# A nanobody at a crystallin's loop tyrosine

A tyrosine on one of the target's loops met three nanobody side chains at once: a leucine, a proline and another tyrosine. The target was a beta/gamma crystallin 'Greek key' domain-containing protein from an unclassified Sphingomonas, possibly just one domain of it. Every complex described here was modeled, and every binding outcome is a prediction drawn from those models, not a measurement.

Target sequence: MQRKILAAASMFVVLMSSPVNADVYCGGDAPPVKVLTYGDGRVLILTGWRGDFFQVCNLNESWKGVQPTTCFAWMSKLASAINANKRIGIWYGGLEGSGACKTLPTYGAAPAPVYIDLAS

Starting nanobody: EVQLLESGGGLVQPGGSLRLSCAASGRTSSTEAMGWFRQAPGKGREFVATILVNIDYTYYGDSVKGRFTISRDNSKNTAYLQMNSLRAEDTAVYYCAAQGPLIGSPRTESNMDYWGQGTQVTVSS

Predicted starting complex, target first:
Amino acid sequence: MQRKILAAASMFVVLMSSPVNADVYCGGDAPPVKVLTYGDGRVLILTGWRGDFFQVCNLNESWKGVQPTTCFAWMSKLASAINANKRIGIWYGGLEGSGACKTLPTYGAAPAPVYIDLAS
Amino acid sequence: EVQLLESGGGLVQPGGSLRLSCAASGRTSSTEAMGWFRQAPGKGREFVATILVNIDYTYYGDSVKGRFTISRDNSKNTAYLQMNSLRAEDTAVYYCAAQGPLIGSPRTESNMDYWGQGTQVTVSS
Repeated sequence: MQRKILAAASMFVVLMSSPVNADVYCGGDAPPVKVLTYGDGRVLILTGWRGDFFQVCNLNESWKGVQPTTCFAWMSKLASAINANKRIGIWYGGLEGSGACKTLPTYGAAPAPVYIDLAS
Repeated sequence: EVQLLESGGGLVQPGGSLRLSCAASGRTSSTEAMGWFRQAPGKGREFVATILVNIDYTYYGDSVKGRFTISRDNSKNTAYLQMNSLRAEDTAVYYCAAQGPLIGSPRTESNMDYWGQGTQVTVSS
């Protein structure tokens, strides 16, 4: 009959200070520190700007909209960057503002890149 | 299914050393990280150290960095934690833990799929 709306207890909520939801370019100043290619196709990279491993694609299957053929192209860029000490940057869509690169979700929780940039 | 068997705990004086072992058995081929968490009396479980299986990459908690060293013998599916310069605050039950496929950080308790029974380490002051 009547709805009872229980006011949620006002617990202190940890506020994120990132009011802007925008595209973010991470890195661009160094090669990746390490690239891992697992037998099931997962490609993970370690970068200085994140300080941990995060997945960027899968060579055997579509992963978060990134196709294997795209993943192969990105692997070529990653290998080139390590071998030739070239810079790698990654463009992400819809990340939170300040600090988003340092707080990028790790491993399989990482968002899919829009693109991976290789620069000399 | 993976079973973890811990050993090497005990009583030690401050400044001393201990070496913990964790032997994995069962379907170990799917295990991609191994390591330790610890629980001091009245506290939650704390990340200590993990190692990526077959990859020489390690993670350490800030409170143990520089004093503890994690390693692995791949032929025995066994991880080791060398604990040096032990302090009273290192007193805890140490739990071996393992993650199957790396779907999340091996530093995070909730990402661990398998747990040992725990071994007591006591550093008497």

Residues are numbered sequentially along each chain, without an antibody numbering scheme. That loop tyrosine, the target's Tyr107, lay in a site that combined loop residues, including Asp52, Phe53 and Gly108, with the strand residues Leu36, Tyr38, Arg42 and Leu46.

The nanobody used all three of its binding loops. In CDR1, Glu32 lay against the target's Tyr38 and formed a salt bridge with Arg42. CDR2 covered Leu36, Leu46, Asp52 and Phe53, while CDR3 ran alongside Tyr107. Each variant was built on the running best and compared with it.

## I55V

The binder's Ile55, in CDR2, rested on the target's Leu36. Shortening it to valine was expected to enhance affinity, and the variant became the running best. Valine kept the Leu36 contact, so the contacts alone did not explain the gain. A smaller branched side chain may simply have fitted more comfortably.

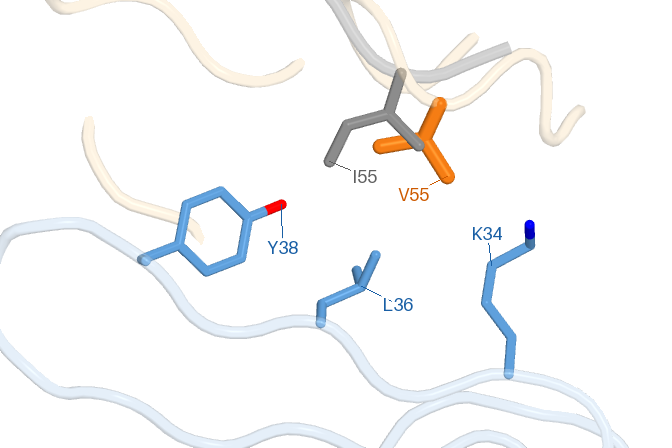
I55V near Lys34, Leu36 and Tyr38, with the old side chain in gray, the new one in orange and target residues in blue. The close-ups each come from a single predicted structure, whose polar contacts are dashed; a bond that most other predictions lack is treated as absent in the text.

## Y57G + L102N

The binder's Tyr57, in CDR2, lay against the target's Leu46 and Phe53. Leu102, in CDR3, touched Tyr107 and hydrogen-bonded to Arg42 through its backbone. Together, the substitutions were predicted to weaken binding greatly, and no reliable complex emerged. Losing an aromatic ring and making a greasy side chain polar could each have contributed.

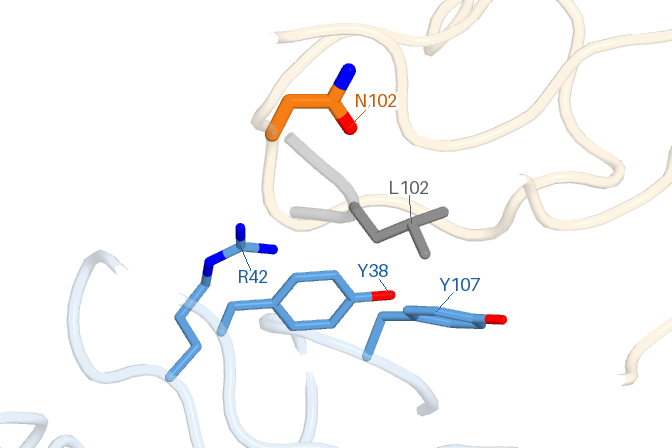
L102N laid onto the earlier design's pose, near the target's Tyr38, Arg42 and Tyr107.

## I103V

Ile103 of CDR3 shared a backbone-to-backbone hydrogen bond with the target's Gly108. Valine was predicted to be harmless but no real help, so the running best stayed. The bond survived, as might be expected of an interaction that uses no side-chain atoms.

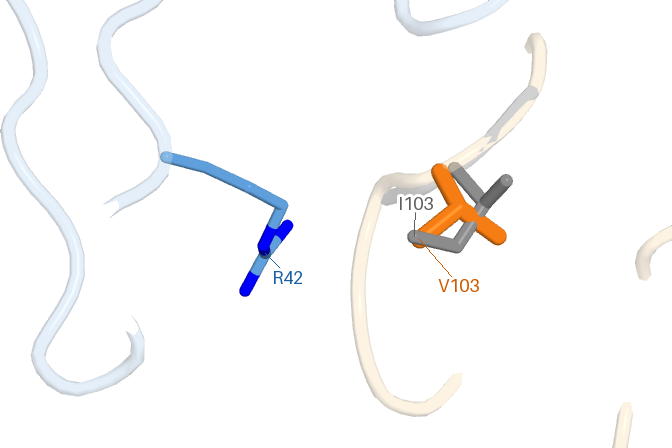
I103V beside the target's Arg42.

## S105G + P106E

In CDR3, Ser105 only grazed the target's Thr106 and Tyr107, while Pro106 sat against the Tyr107 ring. This variant was far inferior by the score and could not be placed with confidence. Adding glycine and removing proline may both have loosened the loop, and glutamate is a poor substitute for proline against an aromatic ring.

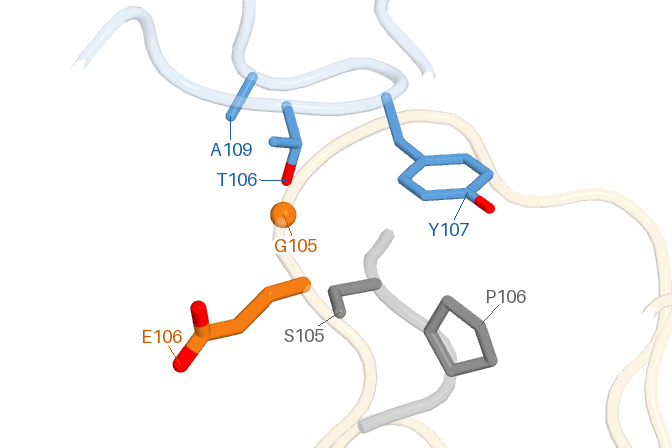
S105G + P106E laid onto the earlier design's pose, near the target's Thr106, Tyr107 and Ala109.

## G104Y

The binder's Gly104 made only glancing contact with the target's Tyr107. A tyrosine here was predicted to strengthen binding, and it joined Val55 in the running best. The new ring lay over the target's Gly108 and Ala109, and the neighboring Ile103 gained a contact with Arg42. Such small target residues probably left an open surface that a flat ring could cover.

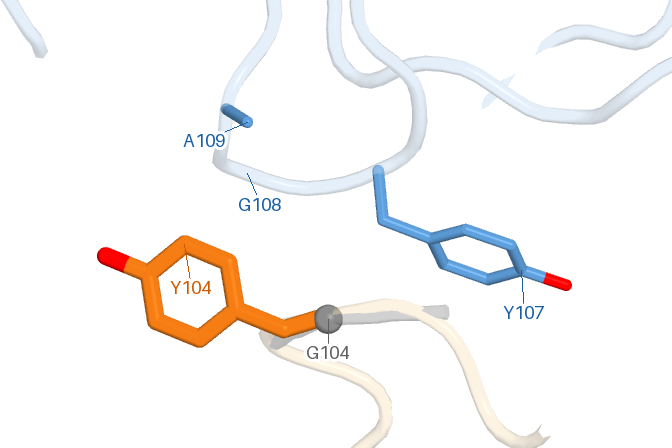
G104Y beside the target's Tyr107, Gly108 and Ala109.

## Y59F

Tyr59, in CDR2, both touched and hydrogen-bonded to the target's Asp52 and Tyr107. Removing its hydroxyl was expected to reduce affinity, and the substitution was dropped. Phenylalanine contacted Asp52 and Phe53 but made neither hydrogen bond and no longer reached Tyr107. The hydroxyl seemed to matter as a link between two target loops.

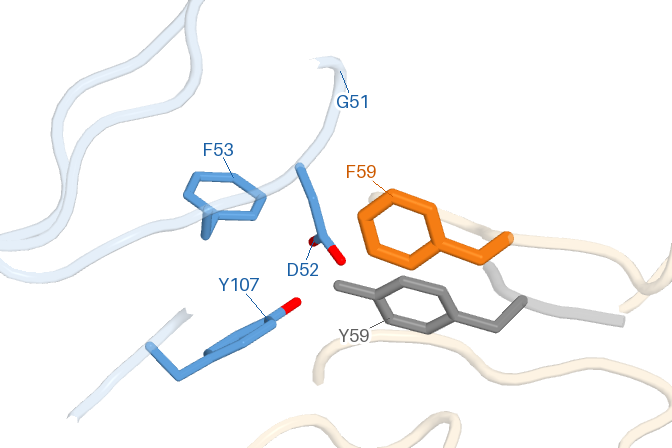
Y59F among the target's Gly51, Asp52, Phe53 and Tyr107.

## Y57F + L102P

In the running best, the binder's Tyr57 hydrogen-bonded to the backbone of the target's Gly51 as well as covering Leu46 and Phe53. Leu102 still touched Tyr107 and bonded to Arg42. The pair was predicted to be harmful and was not kept. Phe57 preserved the packing and Pro102 touched Tyr38 and Tyr107, but both hydrogen bonds disappeared. Either loss could have been responsible.

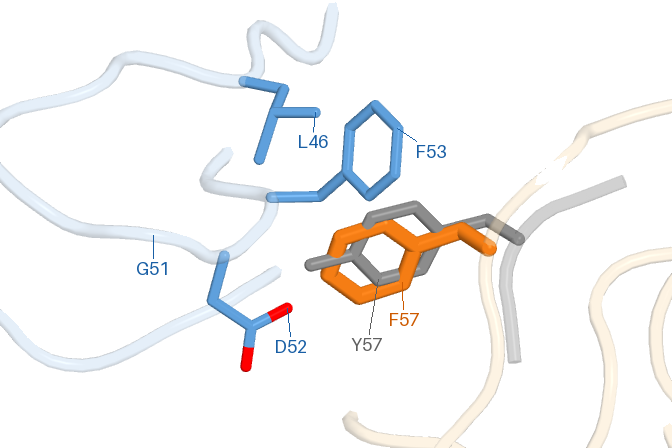
Y57F near the target's Leu46, Gly51, Asp52 and Phe53.

## I103T

The binder's Ile103 now leaned on the target's Arg42 while holding its backbone bond to Gly108. Threonine left predicted binding about the same and was not adopted. It gave up the Arg42 contact but retained the bond. As with valine, the backbone appeared to count for more than the exact choice of small branched side chain.

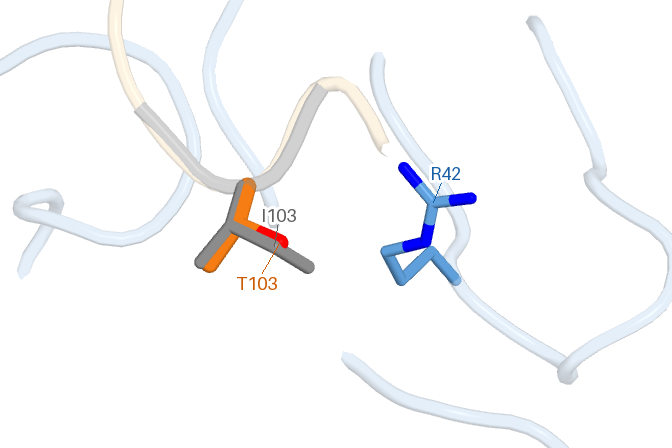
I103T beside the target's Arg42.

## S105L

The binder's Ser105 lightly brushed the target's Thr106 and Tyr107. Leucine in its place was expected to reduce affinity sharply. It did pack against Tyr107, but the binder's Tyr104 lost Gly108 and Ala109, and its Arg107 lost a salt bridge to the target's Asp52. The extra bulk apparently disturbed CDR3, gaining one contact at the expense of several.

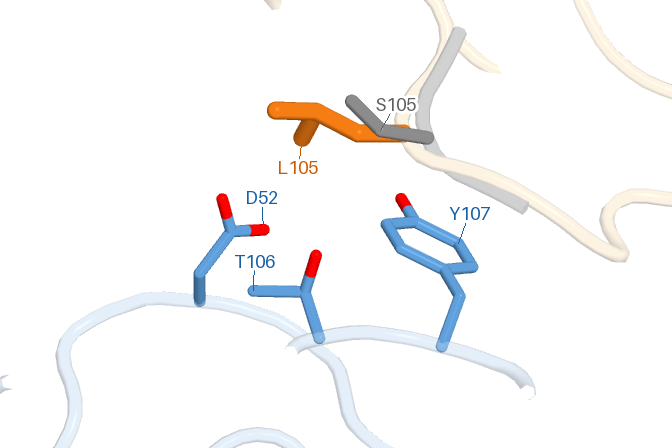
S105L near the target's Asp52, Thr106 and Tyr107.

## L102A + R107K

The binder's Leu102 contacted the target's Tyr107 and Arg42, and its Arg107, also in CDR3, paired with the target's Asp52. The double substitution was superior by the score, and both changes entered the running best.

Ala102 kept the backbone bond to Arg42 and still touched Tyr107, whereas Lys107 scarcely reached Asp52. Neither the long leucine nor the salt bridge therefore seemed essential. The contacts offered no clear reason for the gain, and neither substitution was tested alone.

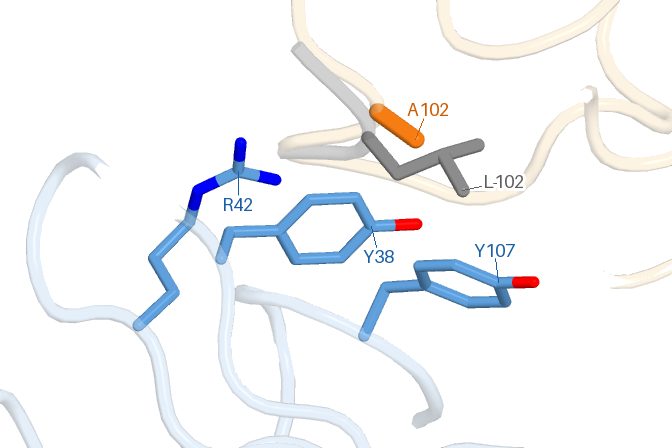
L102A near the target's Tyr38, Arg42 and Tyr107.

## S105K

Ser105 of the binder still sat at the fringe of the target's Thr106 and Tyr107. Lysine was predicted to be very harmful, and the model found no convincing binding arrangement. Because greasy leucine and charged lysine both fared badly, size was a likelier problem than polarity.

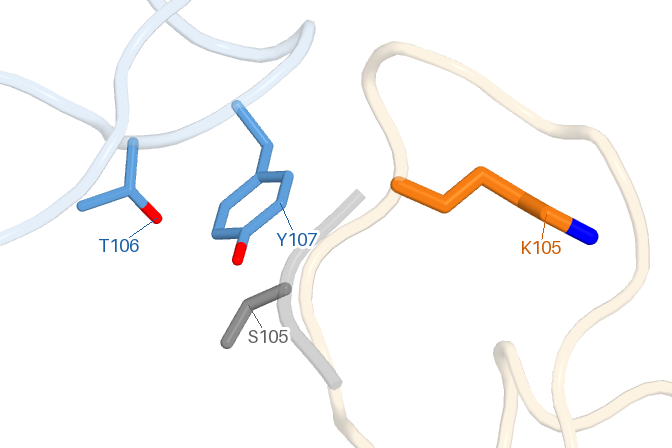
S105K laid onto the earlier design's pose, near the target's Thr106 and Tyr107.

## Y59F, alongside Ala102 and Lys107

The binder's Tyr59 still bridged the target's Asp52 and Tyr107. In this newer background, phenylalanine was predicted to weaken binding severely. It touched only Phe53, and in CDR3, Ala102 lost Tyr107 as Ser105 moved against it. With the binder's salt bridge to Asp52 already gone, the hydroxyl may have become a more important hold on that aspartate.

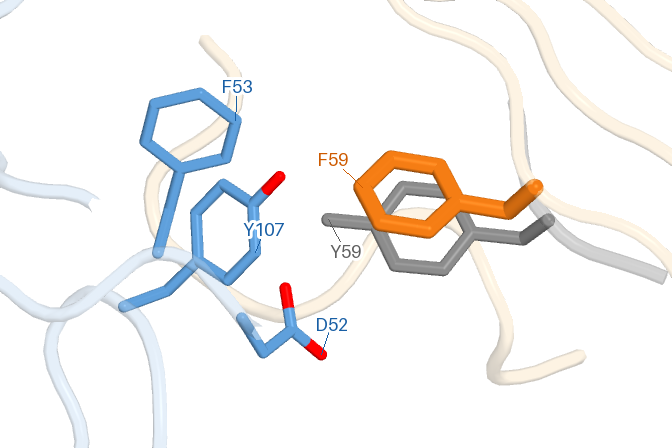
Y59F near the target's Asp52, Phe53 and Tyr107.

## L52I + V55E

In CDR2, Leu52 rested on the target's Phe53, and Val55 now touched both Lys34 and Leu36. The combination was far inferior by the score, with no trustworthy pose. Glutamate might have paired with Lys34, but it also brought a charge next to hydrophobic Leu36. Isoleucine, which branches closer to the backbone, could equally have spoiled the fit at Phe53.

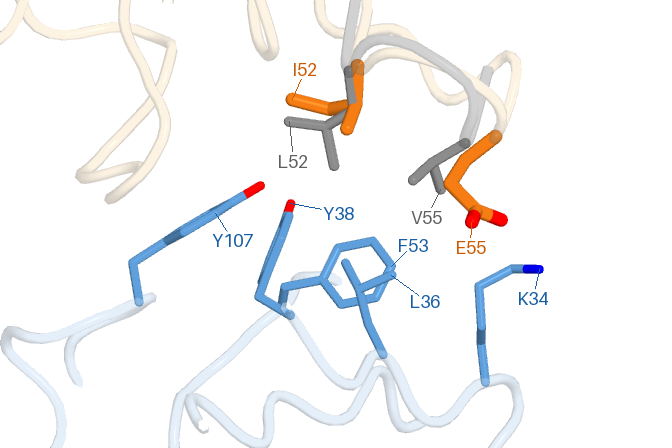
L52I + V55E laid onto the earlier design's pose, near the target's Lys34, Leu36, Tyr38, Phe53 and Tyr107.

## L52W + I103N

The binder's Leu52 met the target's Phe53, while Ile103 met Arg42 and Gly108. These substitutions were expected to reduce affinity drastically, and the modeled placement was uncertain. Tryptophan may have been too large, or asparagine may have changed the local backbone shape in a way that valine and threonine had not.

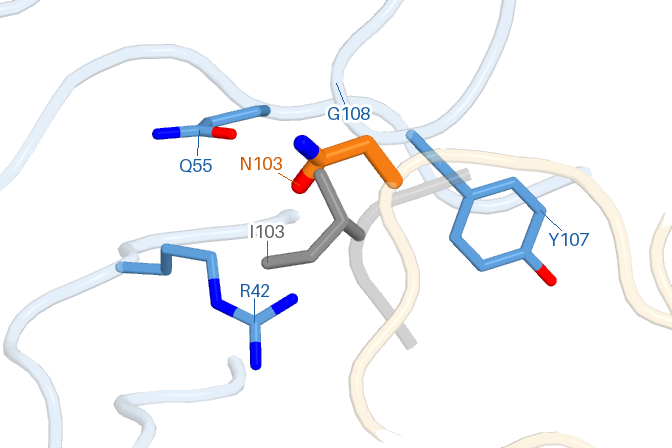
I103N near the target's Arg42, Gln55, Tyr107 and Gly108.

## L52I + S105L

This variant changed the binder's Leu52, against the target's Phe53, and Ser105, at the edge of Thr106 and Tyr107. A large loss of binding was predicted, again without a dependable complex. S105L alone had been very unfavorable in an earlier background, so the result said little about isoleucine.

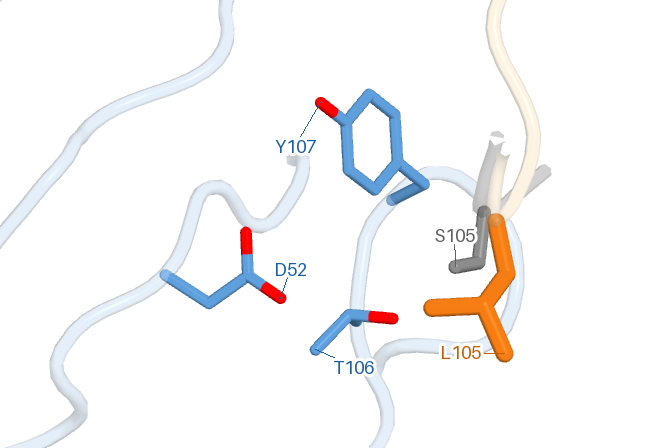
S105L laid onto the earlier design's pose, near the target's Asp52, Thr106 and Tyr107.

## L52R + P106Y

The binder's Leu52 and Pro106 each lay against a target ring, Phe53 and Tyr107 respectively. Replacing both was predicted to be highly harmful and left the binding geometry unresolved. Arginine put a charge at a hydrophobic contact, while tyrosine added bulk and removed proline's rigidity. Either could have caused the loss.

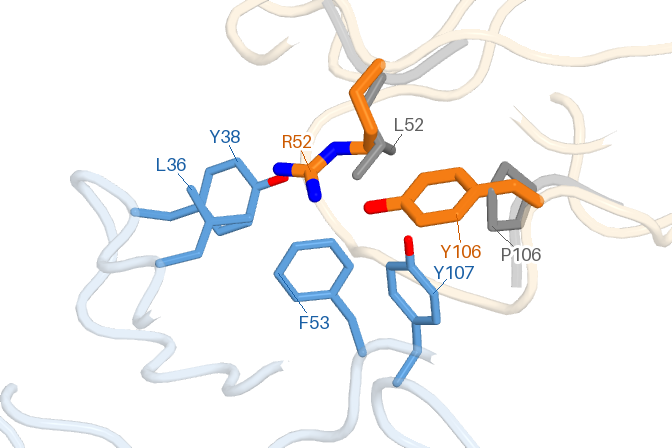
L52R + P106Y laid onto the earlier design's pose, near the target's Leu36, Tyr38, Phe53 and Tyr107.

## Y57H + Y59K

Between them, the binder's Tyr57 and Tyr59 hydrogen-bonded to the target's Gly51, Asp52 and Tyr107, and Tyr57 covered Leu46 and Phe53. Changing both was predicted to weaken binding substantially.

His57 kept that packing and bonded to Asp52, while Lys59 touched Asp52 and bonded to the Gly51 backbone. The hydrogen bond to Tyr107 was gone, however, and Ser105 replaced Ala102 against that ring. The new polar contacts apparently could not stand in for the original arrangement.

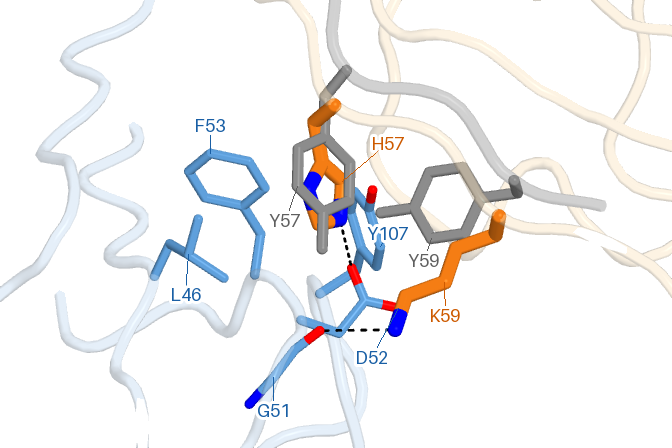
Y57H + Y59K among the target's Leu46, Gly51, Asp52, Phe53 and Tyr107.

## Y57W + I103Y

The binder's Tyr57 engaged the target's Leu46, Phe53 and Gly51, and Ile103 engaged Arg42 and Gly108. With both enlarged, the variant was far inferior by the score.

The nanobody shifted, putting Trp57 on Arg50 and Gly51, and Tyr103 on Leu36 without the Gly108 bond. Ser105 gained Tyr107, but Val55 lost Leu36, Ala102 lost Tyr107 and Tyr104 lost Ala109. One or both larger rings probably did not fit the original pose.

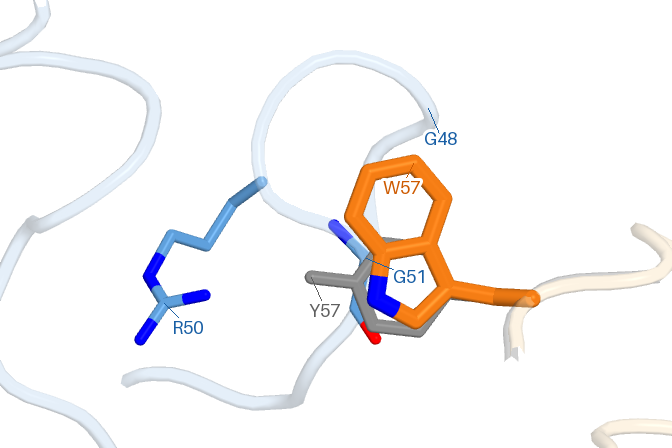
Y57W near the target's Gly48, Arg50 and Gly51, with the old binder laid onto the new pose.

## What this target wants from a binder

The best design overall carried I55V + L102A + G104Y + R107K. It was predicted to bind far more strongly than the starting nanobody, with a confidently modeled interface.

Final nanobody: EVQLLESGGGLVQPGGSLRLSCAASGRTSSTEAMGWFRQAPGKGREFVATILVNVDYTYYGDSVKGRFTISRDNSKNTAYLQMNSLRAEDTAVYYCAAQGPAIYSPKTESNMDYWGQGTQVTVSS

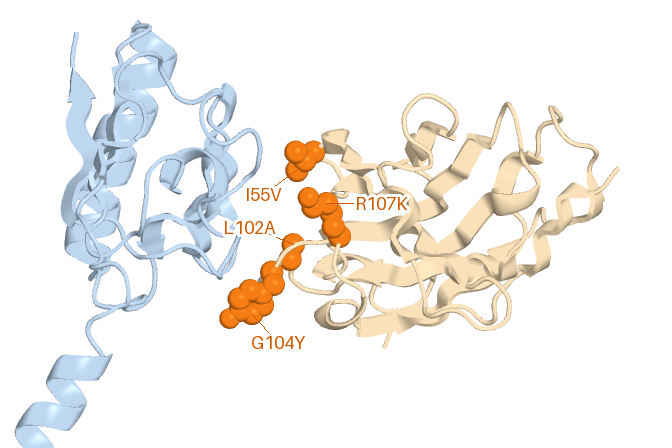
The whole final complex, with the target in pale blue, the binder in pale orange and side chains that differ from the start as orange spheres.

In CDR2, the predictions favored tyrosine at binder position 59, where the hydroxyl linked the target's Asp52 and Tyr107, and a compact valine at 55 against Leu36. Tyr57 and Leu52 covered the target's Phe53 and looked worth keeping, although both were only changed in pairs. Glu32 in CDR1 held its salt bridge to Arg42 but was never varied.

In CDR3, the predictions favored preserving the backbone bonds from binder positions 102 and 103 to the target's Arg42 and Gly108. Alanine sufficed at 102, alongside Lys107, and isoleucine, valine or threonine served at 103. A tyrosine at 104 covered Gly108 and Ala109, followed by a small serine at 105 and, on weaker evidence, proline at 106 against the target's Tyr107.

The clearest things to avoid were bulk at binder position 105 and loss of the hydroxyl at 59. Paired substitutions also cautioned against charges at 52 and 55 and oversized rings at 52, 57 and 103. The models favored covering open surface only where the existing hydrogen bonds and loop packing could stay in place.